User: Here is the target, UPF0145 protein VN24_21330: MLLTTTSTIQGRDILEYSGVVTGEAIMGANVVRDFFASITDIVGGRSGAYESKLKEARDVAIEEMKQQASRIGANAIVGIDIDYEVVREGMLMVAVSGTAVRI
And here is the starting minibinder: SERRREIRRKLRRLEELERQALRIFRAFAKFVDRNNEDPEVSEENKEEYEEIREEARERLQLFDDAKERLRAL

Predicted starting complex, target first:
Amino acid sequence: MLLTTTSTIQGRDILEYSGVVTGEAIMGANVVRDFFASITDIVGGRSGAYESKLKEARDVAIEEMKQQASRIGANAIVGIDIDYEVVREGMLMVAVSGTAVRI
Amino acid sequence: SERRREIRRKLRRLEELERQALRIFRAFAKFVDRNNEDPEVSEENKEEYEEIREEARERLQLFDDAKERLRAL
């Protein structure tokens, strides 16, 4: 499954617009604290890619979106956006969306 | 040169991470505001969330410092 934040894929025509797809994952305030606490290490370049509960939540949301796209016959997702929302007391959500297409 | 390309790559990555951090901070600030107005949230939790927001604001400043150091190379 090809994923992109752009609305088009260079060198490929979009043959069909299959629909809007989404994914989401929930995280607590502690995940936000851990992310911001890690910034010192990230900007200092002392370790490789940062692994965190935030990345895990984002990966869960993306995988859900990919499964939704696959179920409707798409082979790519364009216009991907990743955002963060308040859903209720004590909960913060990673939300992803995109347009499932066939290329 | 290879060194200049490496510096540009690091700057692009820092800018990308900074954009993500600002999105998260903005969403979390809204969360803090909502919880401050919710009588079902304990005062201890409200204080904890406020502390996290202030710590996050301080950590956001590290991006500016890191970018300035890279640009000076």
């Amino acid at each position: 499954m090809l994923l992109t934040t752009t609305s088009t894929i260079q060198g490929r025509d979009i043959l069909e617009y299959s629909g809007v797809v989404t994914g989401e994952a929930i995280m607590g305030a502690n995940v936000v604290r851990d992310f911001f606490a890690s910034i010192t290490d990230i900007v200092g370049g002392r370790s490789g890619a940062y692994e965190s509960k935030l990345k895990e939540a984002r990966d869960v949301a993306i995988e859900e979106m990919k499964q939704q796209a696959s179920r409707i016959g798409a082979n790519a997702i364009v216009g991907i956006d990743i955002d963060y929302e308040v859903v209720r007391e004590g909960m913060l959500m990673v939300a992803v969306s995109g347009t499932a297409v066939r290329i | 040169s290879e060194r200049r390309r490496e510096i540009r790559r690091k700057l692009r990555r820092l800018e990308e991470l900074e954009r993500q951090a600002l999105r998260i901070f903005r969403a979390f600030a809204k969360f803090v505001d909502r919880n401050n107005e919710d009588p079902e949230v304990s005062e201890e939790n409200k204080e904890e969330y406020e502390e996290i927001r202030e710590e996050a604001r301080e950590r956001l400043q590290l991006f500016d410092d890191a970018k300035e150091r890279l640009r000076a190379l």
Where do they meet?

Expert: The binder's two helices cover a largely hydrophobic helical surface of the target, including A29, V32, F35, F36, I39, I42 and V43. Binder helix 1 also reaches the target's strands, around D81, I82, Y84 and V86. All structures and binding outcomes here are computer predictions, not measurements.

User: Give me a call on I24Y/R59L: keep, cut, or indifferent?

Expert: Cut; predicted binding worsens sharply. In the parent, meaning the best design so far, I24 sits among target F35, F36, L54 and Y84, while R59 lies against target F36 and I39. The candidate cannot be placed reliably. Tyrosine may be too large and polar for that pocket, though either mutation could be responsible.

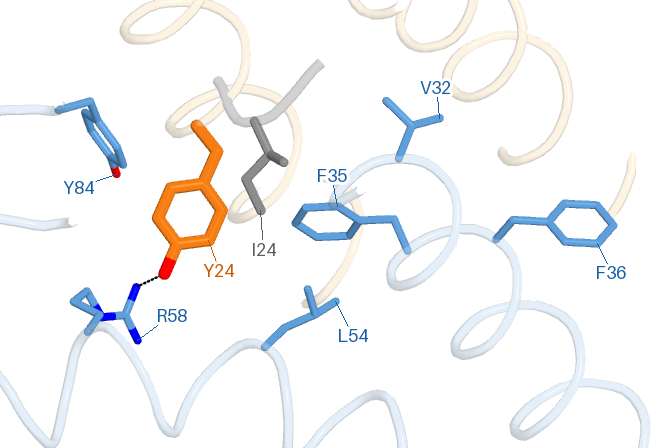
I24Y near target F35, F36, L54 and Y84, with the old side chain gray, the new one orange and target residues blue. Dashes in these pictures mark polar contacts in a single prediction; some don't hold up in repeat predictions, and the text doesn't count them.

User: Could L14S/L60F weaken the interaction with the target?

Expert: Yes, it likely weakens it greatly. The parent's L14 meets target V43, and its L60 meets target F36. The candidate has no dependable bound structure, but serine plausibly gives up hydrophobic contact while phenylalanine crowds its surroundings.

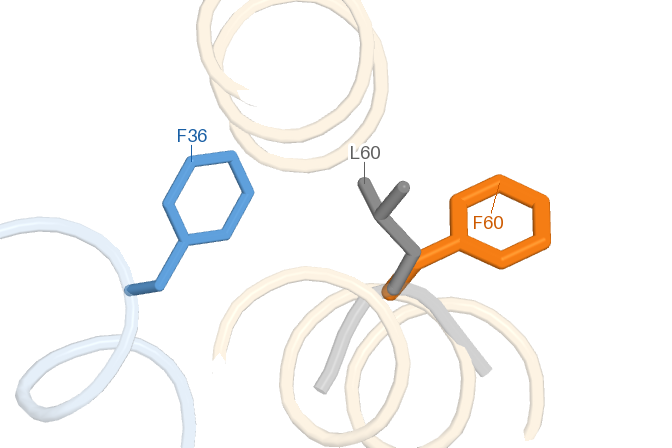
L60F beside target F36, with the candidate overlaid on the parent's pose.

User: Where does L17F/I24L stand relative to the parent?

Expert: Ahead in predicted binding, so it becomes the parent. On helix 1, F17 keeps the contact with target I42 and adds E51. Binder L24 retains target F35, F36 and Y84, trading L54 for V32. Leucine branches farther from the backbone than isoleucine and may fit this pocket better, although the two mutations are not tested separately.

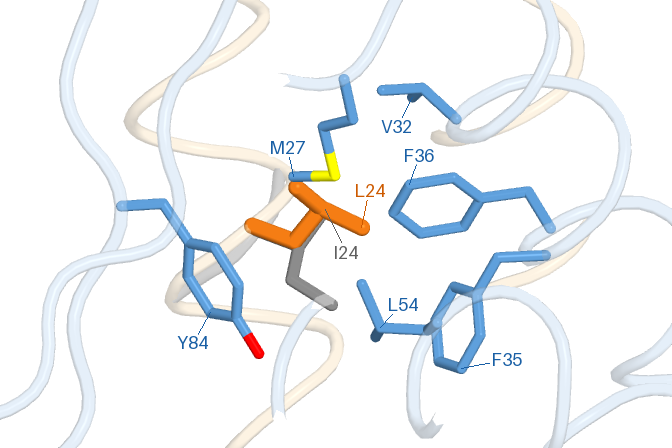
I24L among target V32, F35, F36, L54 and Y84.

User: Keep, cut, or indifferent on Y49L/L62S?

Expert: Cut; modelled binding worsens. On helix 2, Y49 rests against target A29, and L62 covers target I39, T40 and V43. Both smaller replacements only graze those partners, which suggests a loss of useful packing.

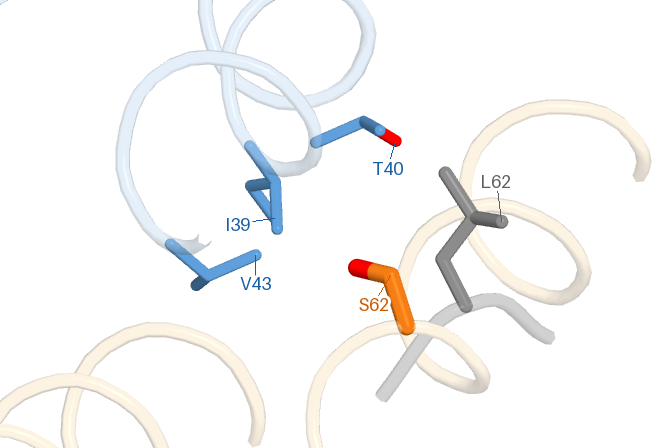
L62S facing target I39, T40 and V43.

User: Might K10L/A27L/L62E weaken binding?

Expert: Yes, a large loss is expected. Binder position 10 has no lasting target contact either way, and L27 meets target Y84 as alanine does. E62 gives up leucine's contacts and merely brushes target T40. A carboxylate probably suits that mostly nonpolar patch poorly.

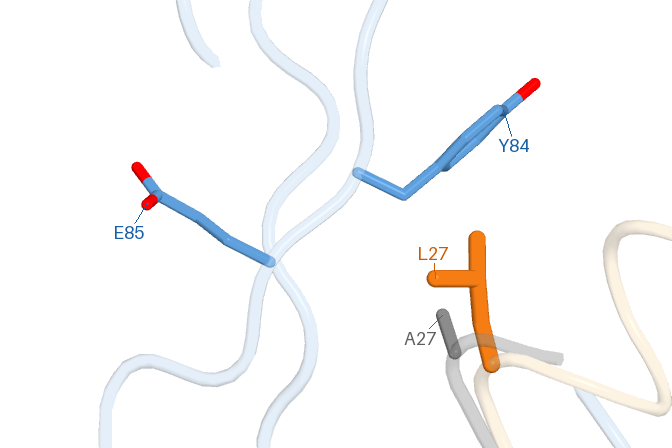
A27L beside target Y84 and E85.

User: How does L24I/A29L/R59G compare with the parent?

Expert: It is predicted to fall behind. Binder I24 swaps target V32 back for L54, and binder position 29 stays out of the interface. G59 loses arginine's packing and its hydrogen bond to the target's F36 backbone; glycine may also loosen helix 2.

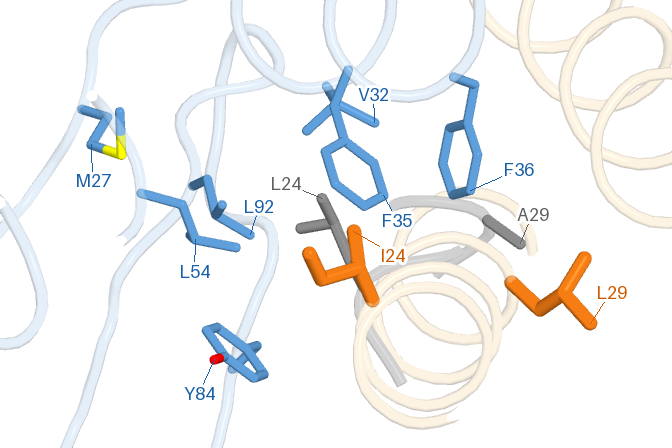
L24I and A29L, shown with target V32, F35, F36, L54 and Y84.

User: What is your call on L24F/E48D/A66F?

Expert: Cut; predicted binding drops steeply, and no trustworthy complex emerges. In the parent, L24 occupies the target's aromatic pocket, E48 skims target R33, and A66 meets target V43. Either new ring might overfill its site.

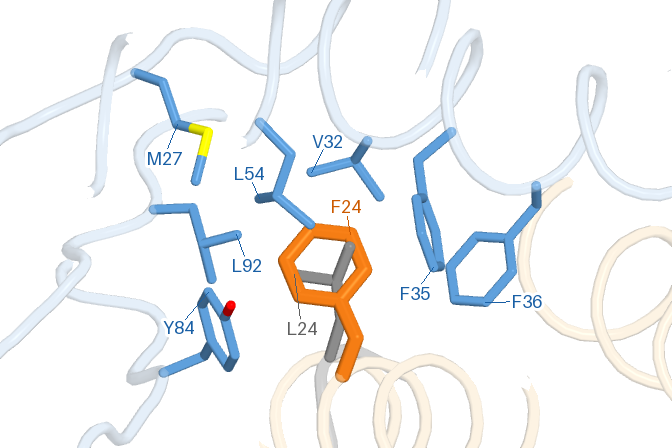
L24F among target V32, F35, F36 and Y84.

User: Could A21V/R23Y/L62N weaken the interaction?

Expert: Yes, severely in the prediction, and the binder shifts. Its V21 still meets target F35. Y23 touches target T5 and hydrogen-bonds to the backbone of I80, D81 and I82, but forfeits arginine's salt bridge to D81. Binder N62 hydrogen-bonds to target T40 while leaving I39 and V43. The new polar contacts apparently cannot repay the losses.

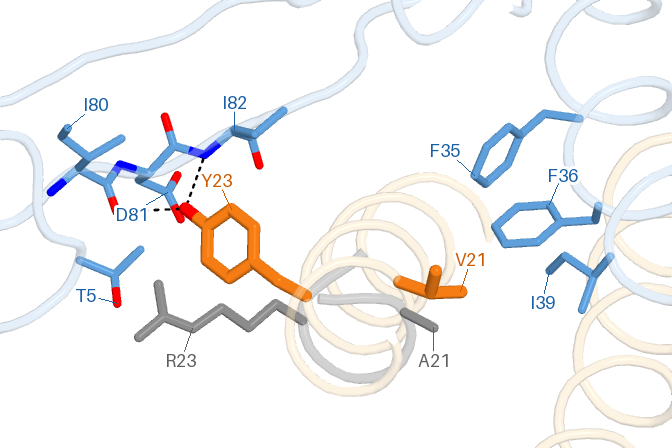
R23Y and A21V with target T5, F35, D81 and I82, the parent overlaid on the new pose.

User: Where does F17G/Q20E stand?

Expert: About level in computed binding, so the parent stays. G17 loses target I42 and E51, while E20 loses glutamine's hydrogen bond to target Y84 and only skirts it and R58. The contacts do not explain this tolerance; those interactions may simply contribute little.

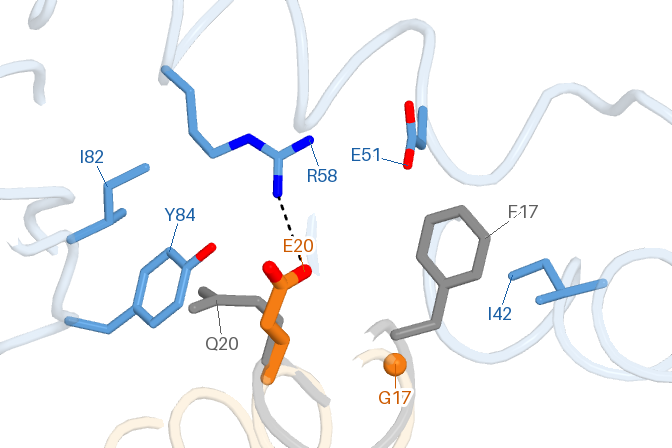
F17G and Q20E with target I42, E51, R58 and Y84.

User: Is E48Y/L62I a keep, a cut, or indifferent?

Expert: A cut; binding is predicted to weaken. Y48 turns a faint contact with target R33 into a hydrogen bond, and I62 keeps leucine's partners. However, binder R59 loses target I39, and binder A66 loses target V43. Isoleucine's shape may disturb neighboring packing, though its effect is not isolated.

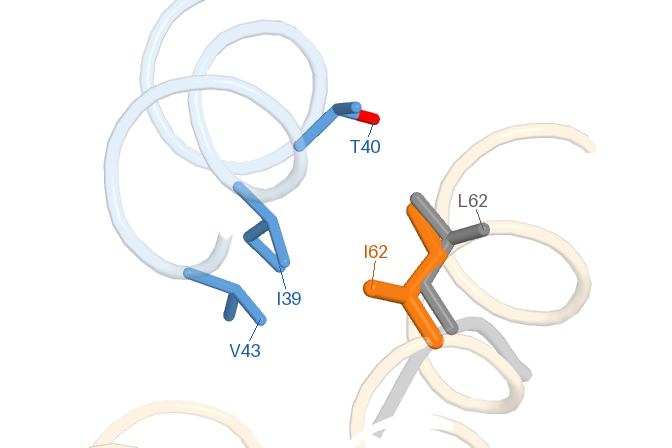
L62I against target I39, T40 and V43.

User: Would F31W/L60A weaken binding?

Expert: Yes, it likely weakens it a great deal. W31 keeps target V86 and G90 but exchanges M91 and L92 for A29 and E89. Binder A60 scarcely reaches target F36, which leucine contacts. Both changes may leave hydrophobic surface poorly covered.

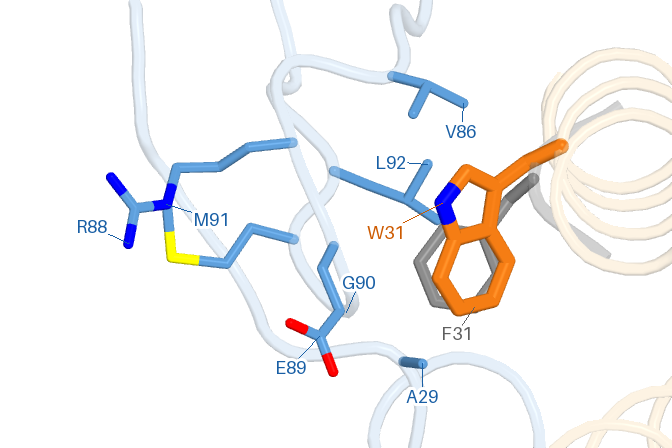
F31W with target A29, V86, E89, G90, M91 and L92.

User: Where does F17Q/L24I land against the parent?

Expert: Behind, by prediction. Q17 keeps target I42 but drops E51, and I24 gains target L54 while losing V32 and Y84. Binder R23 also loses its salt bridge and backbone hydrogen bond. Since position 17 tolerates glycine alongside Q20E, the return to isoleucine seems the likelier cause.

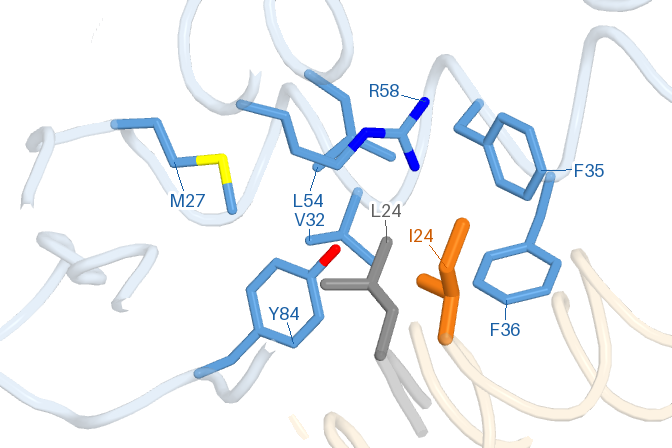
L24I amid target V32, F35, F36, L54 and Y84.

User: Give me a call on F17Y/N35V/E55D.

Expert: Cut; computed binding declines. Y17 retains target I42 without E51, and V35 loses a faint contact with target G90. Binder D55 loses glutamate's salt bridge to target R33, probably because aspartate offers the same charge with less reach.

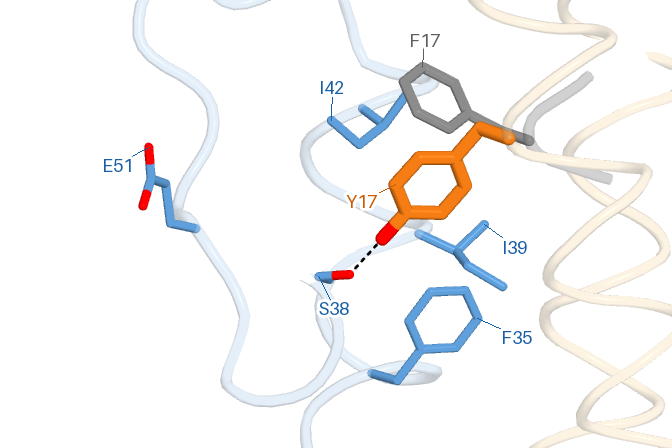
F17Y near target I39, I42 and E51.

User: Could A21I/E48W loosen the interaction?

Expert: Yes, it is expected to be much weaker. Binder position 21 moves from target F35 to F36 and I39, and position 48 from the edge of target R33 to A29. Binder R59 loses its hydrogen bond to target F36, and L60 its contact there, suggesting that isoleucine intrudes where alanine fits.

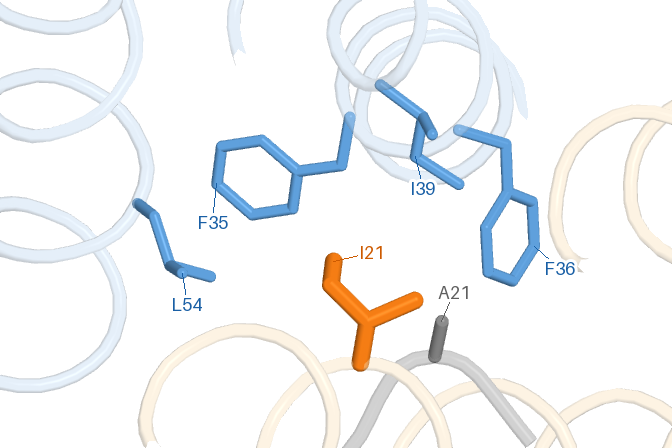
A21I beside target F35, F36 and I39.

User: How does F28V/L60W stand against the parent?

Expert: Far behind in the prediction, with its placement uncertain. The parent's F28 spans target A29, V32 and L92, which valine may be too short to do. Tryptophan could overcrowd leucine's place beside target F36, as suspected for phenylalanine.

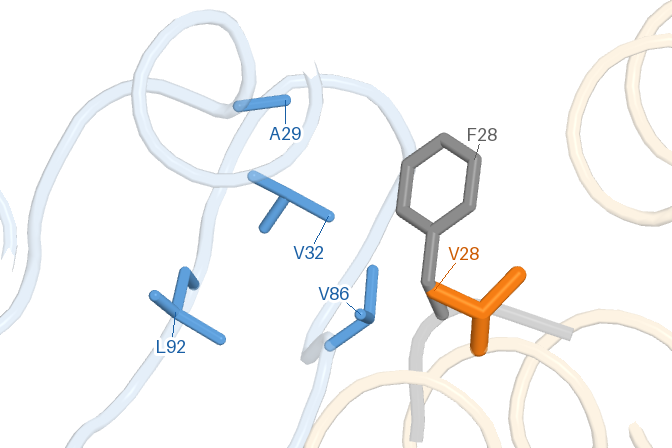
F28V with target A29, V32, V86 and L92.

User: Keep, cut, or indifferent for R23F/Y49T?

Expert: Cut; predicted binding worsens. F23 rests on target I82 but cannot make arginine's hydrogen bond there or its salt bridge to D81. Binder T49 loses tyrosine's contact with target A29. Either loss could matter.

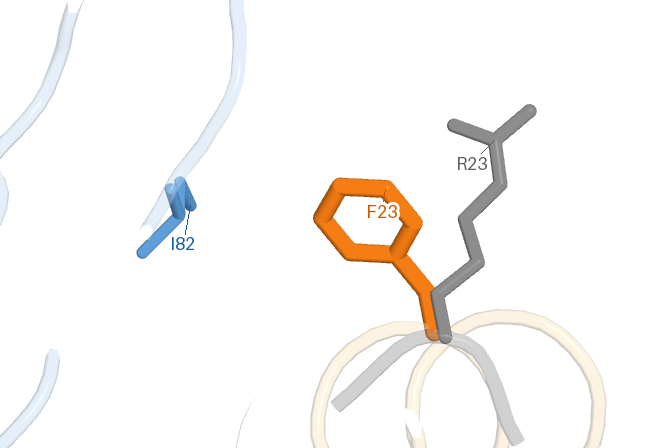
R23F beside target I82, with the parent overlaid on the new pose.

User: Could F25M/R59K weaken the interaction?

Expert: Unlikely; it is predicted to strengthen it, and becomes the parent. M25 preserves the contact with target F36. Binder K59 still lies along target F36 and I39, but hydrogen-bonds to T40 instead of the F36 backbone. Binder Q20 gains a bond to the target's I82 backbone. These bonds may help, though neither mutation earns the credit alone.

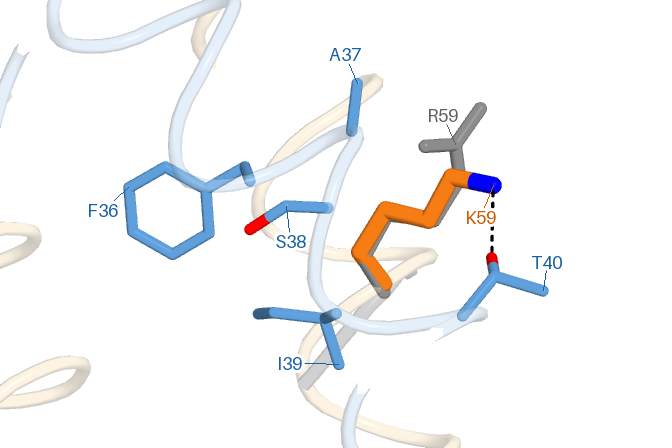
R59K alongside target F36, I39 and T40.

User: Where does M25R/R34Y/E68A stand relative to that parent?

Expert: Ahead in modelled binding, so all three mutations carry forward. R25 has only a glancing contact with target F36, and binder position 68 remains outside the interface. Y34 leaves arginine's partner, target V86, for E89 and G90. Its ring may cover that surface better, and alanine may favor the helix.

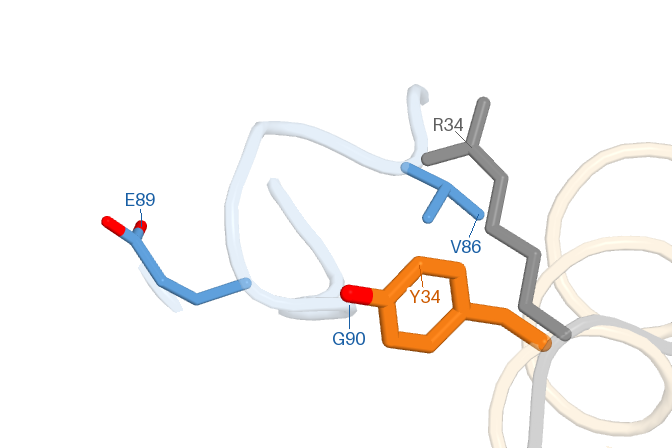
R34Y near target V86, E89 and G90.

User: What is your call on R23H/F31I?

Expert: Cut; predicted binding falls sharply. H23 keeps the hydrogen bond to the target's I82 backbone but, being shorter and mostly neutral, lacks the salt bridge to D81. Binder I31 retains target L92 while trading G90 and M91 for E85 and V86. Binder Q20 also loses hydrogen bonds, so the fit along the strands seems broadly disturbed.

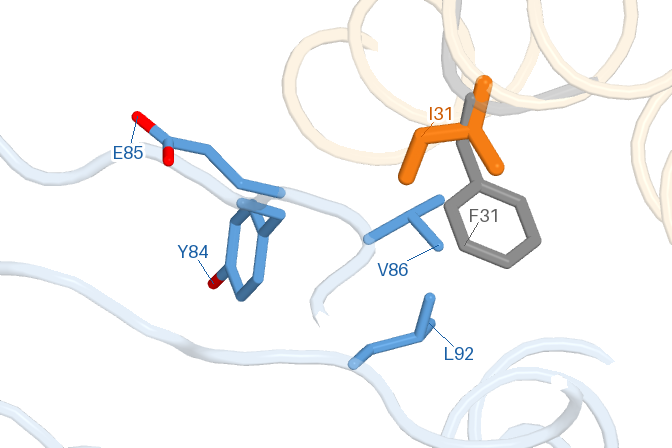
F31I with target E85, V86 and L92, the parent overlaid on the new pose.

User: Which design is best overall?

Expert: The one carrying L17F/I24L/F25R/R34Y/R59K/E68A, predicted to bind far better than the start, with a confidently modelled interface: SERRREIRRKLRRLEEFERQALRLRRAFAKFVDYNNEDPEVSEENKEEYEEIREEAREKLQLFDDAKARLRAL

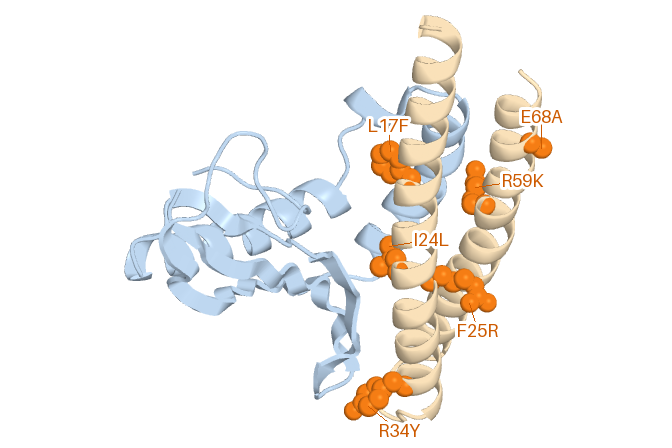
The final complex, with the target pale blue, the binder pale orange and side chains that differ from the start as orange spheres.

User: What does this target want from a binder?

Expert: Every candidate combines mutations, so single-position preferences are inferences. On helix 1, the predictions favor a small A21 against target F35 and leucine at 24 among target V32, F35, F36 and Y84. They favor phenylalanines at 28 and 31, covering target A29 and V32, and G90 through L92, respectively. Binder R23 supplies a long, positive side chain for target D81, while Y34 may add useful coverage of target E89 and G90.

On helix 2, they favor Y49 against target A29, E55 paired with target R33, K59 bonding to target T40, L60 against target F36, and L62 across target I39, T40 and V43.

Binder positions 17, 20 and 25 appear more forgiving. The predictions argue against aromatics at 24 or 60, added bulk at 21, and replacing R23, F31 or L62. Extra hydrogen bonds do not appear to make up for losing the salt bridge at 23 or well-fitted hydrophobic packing.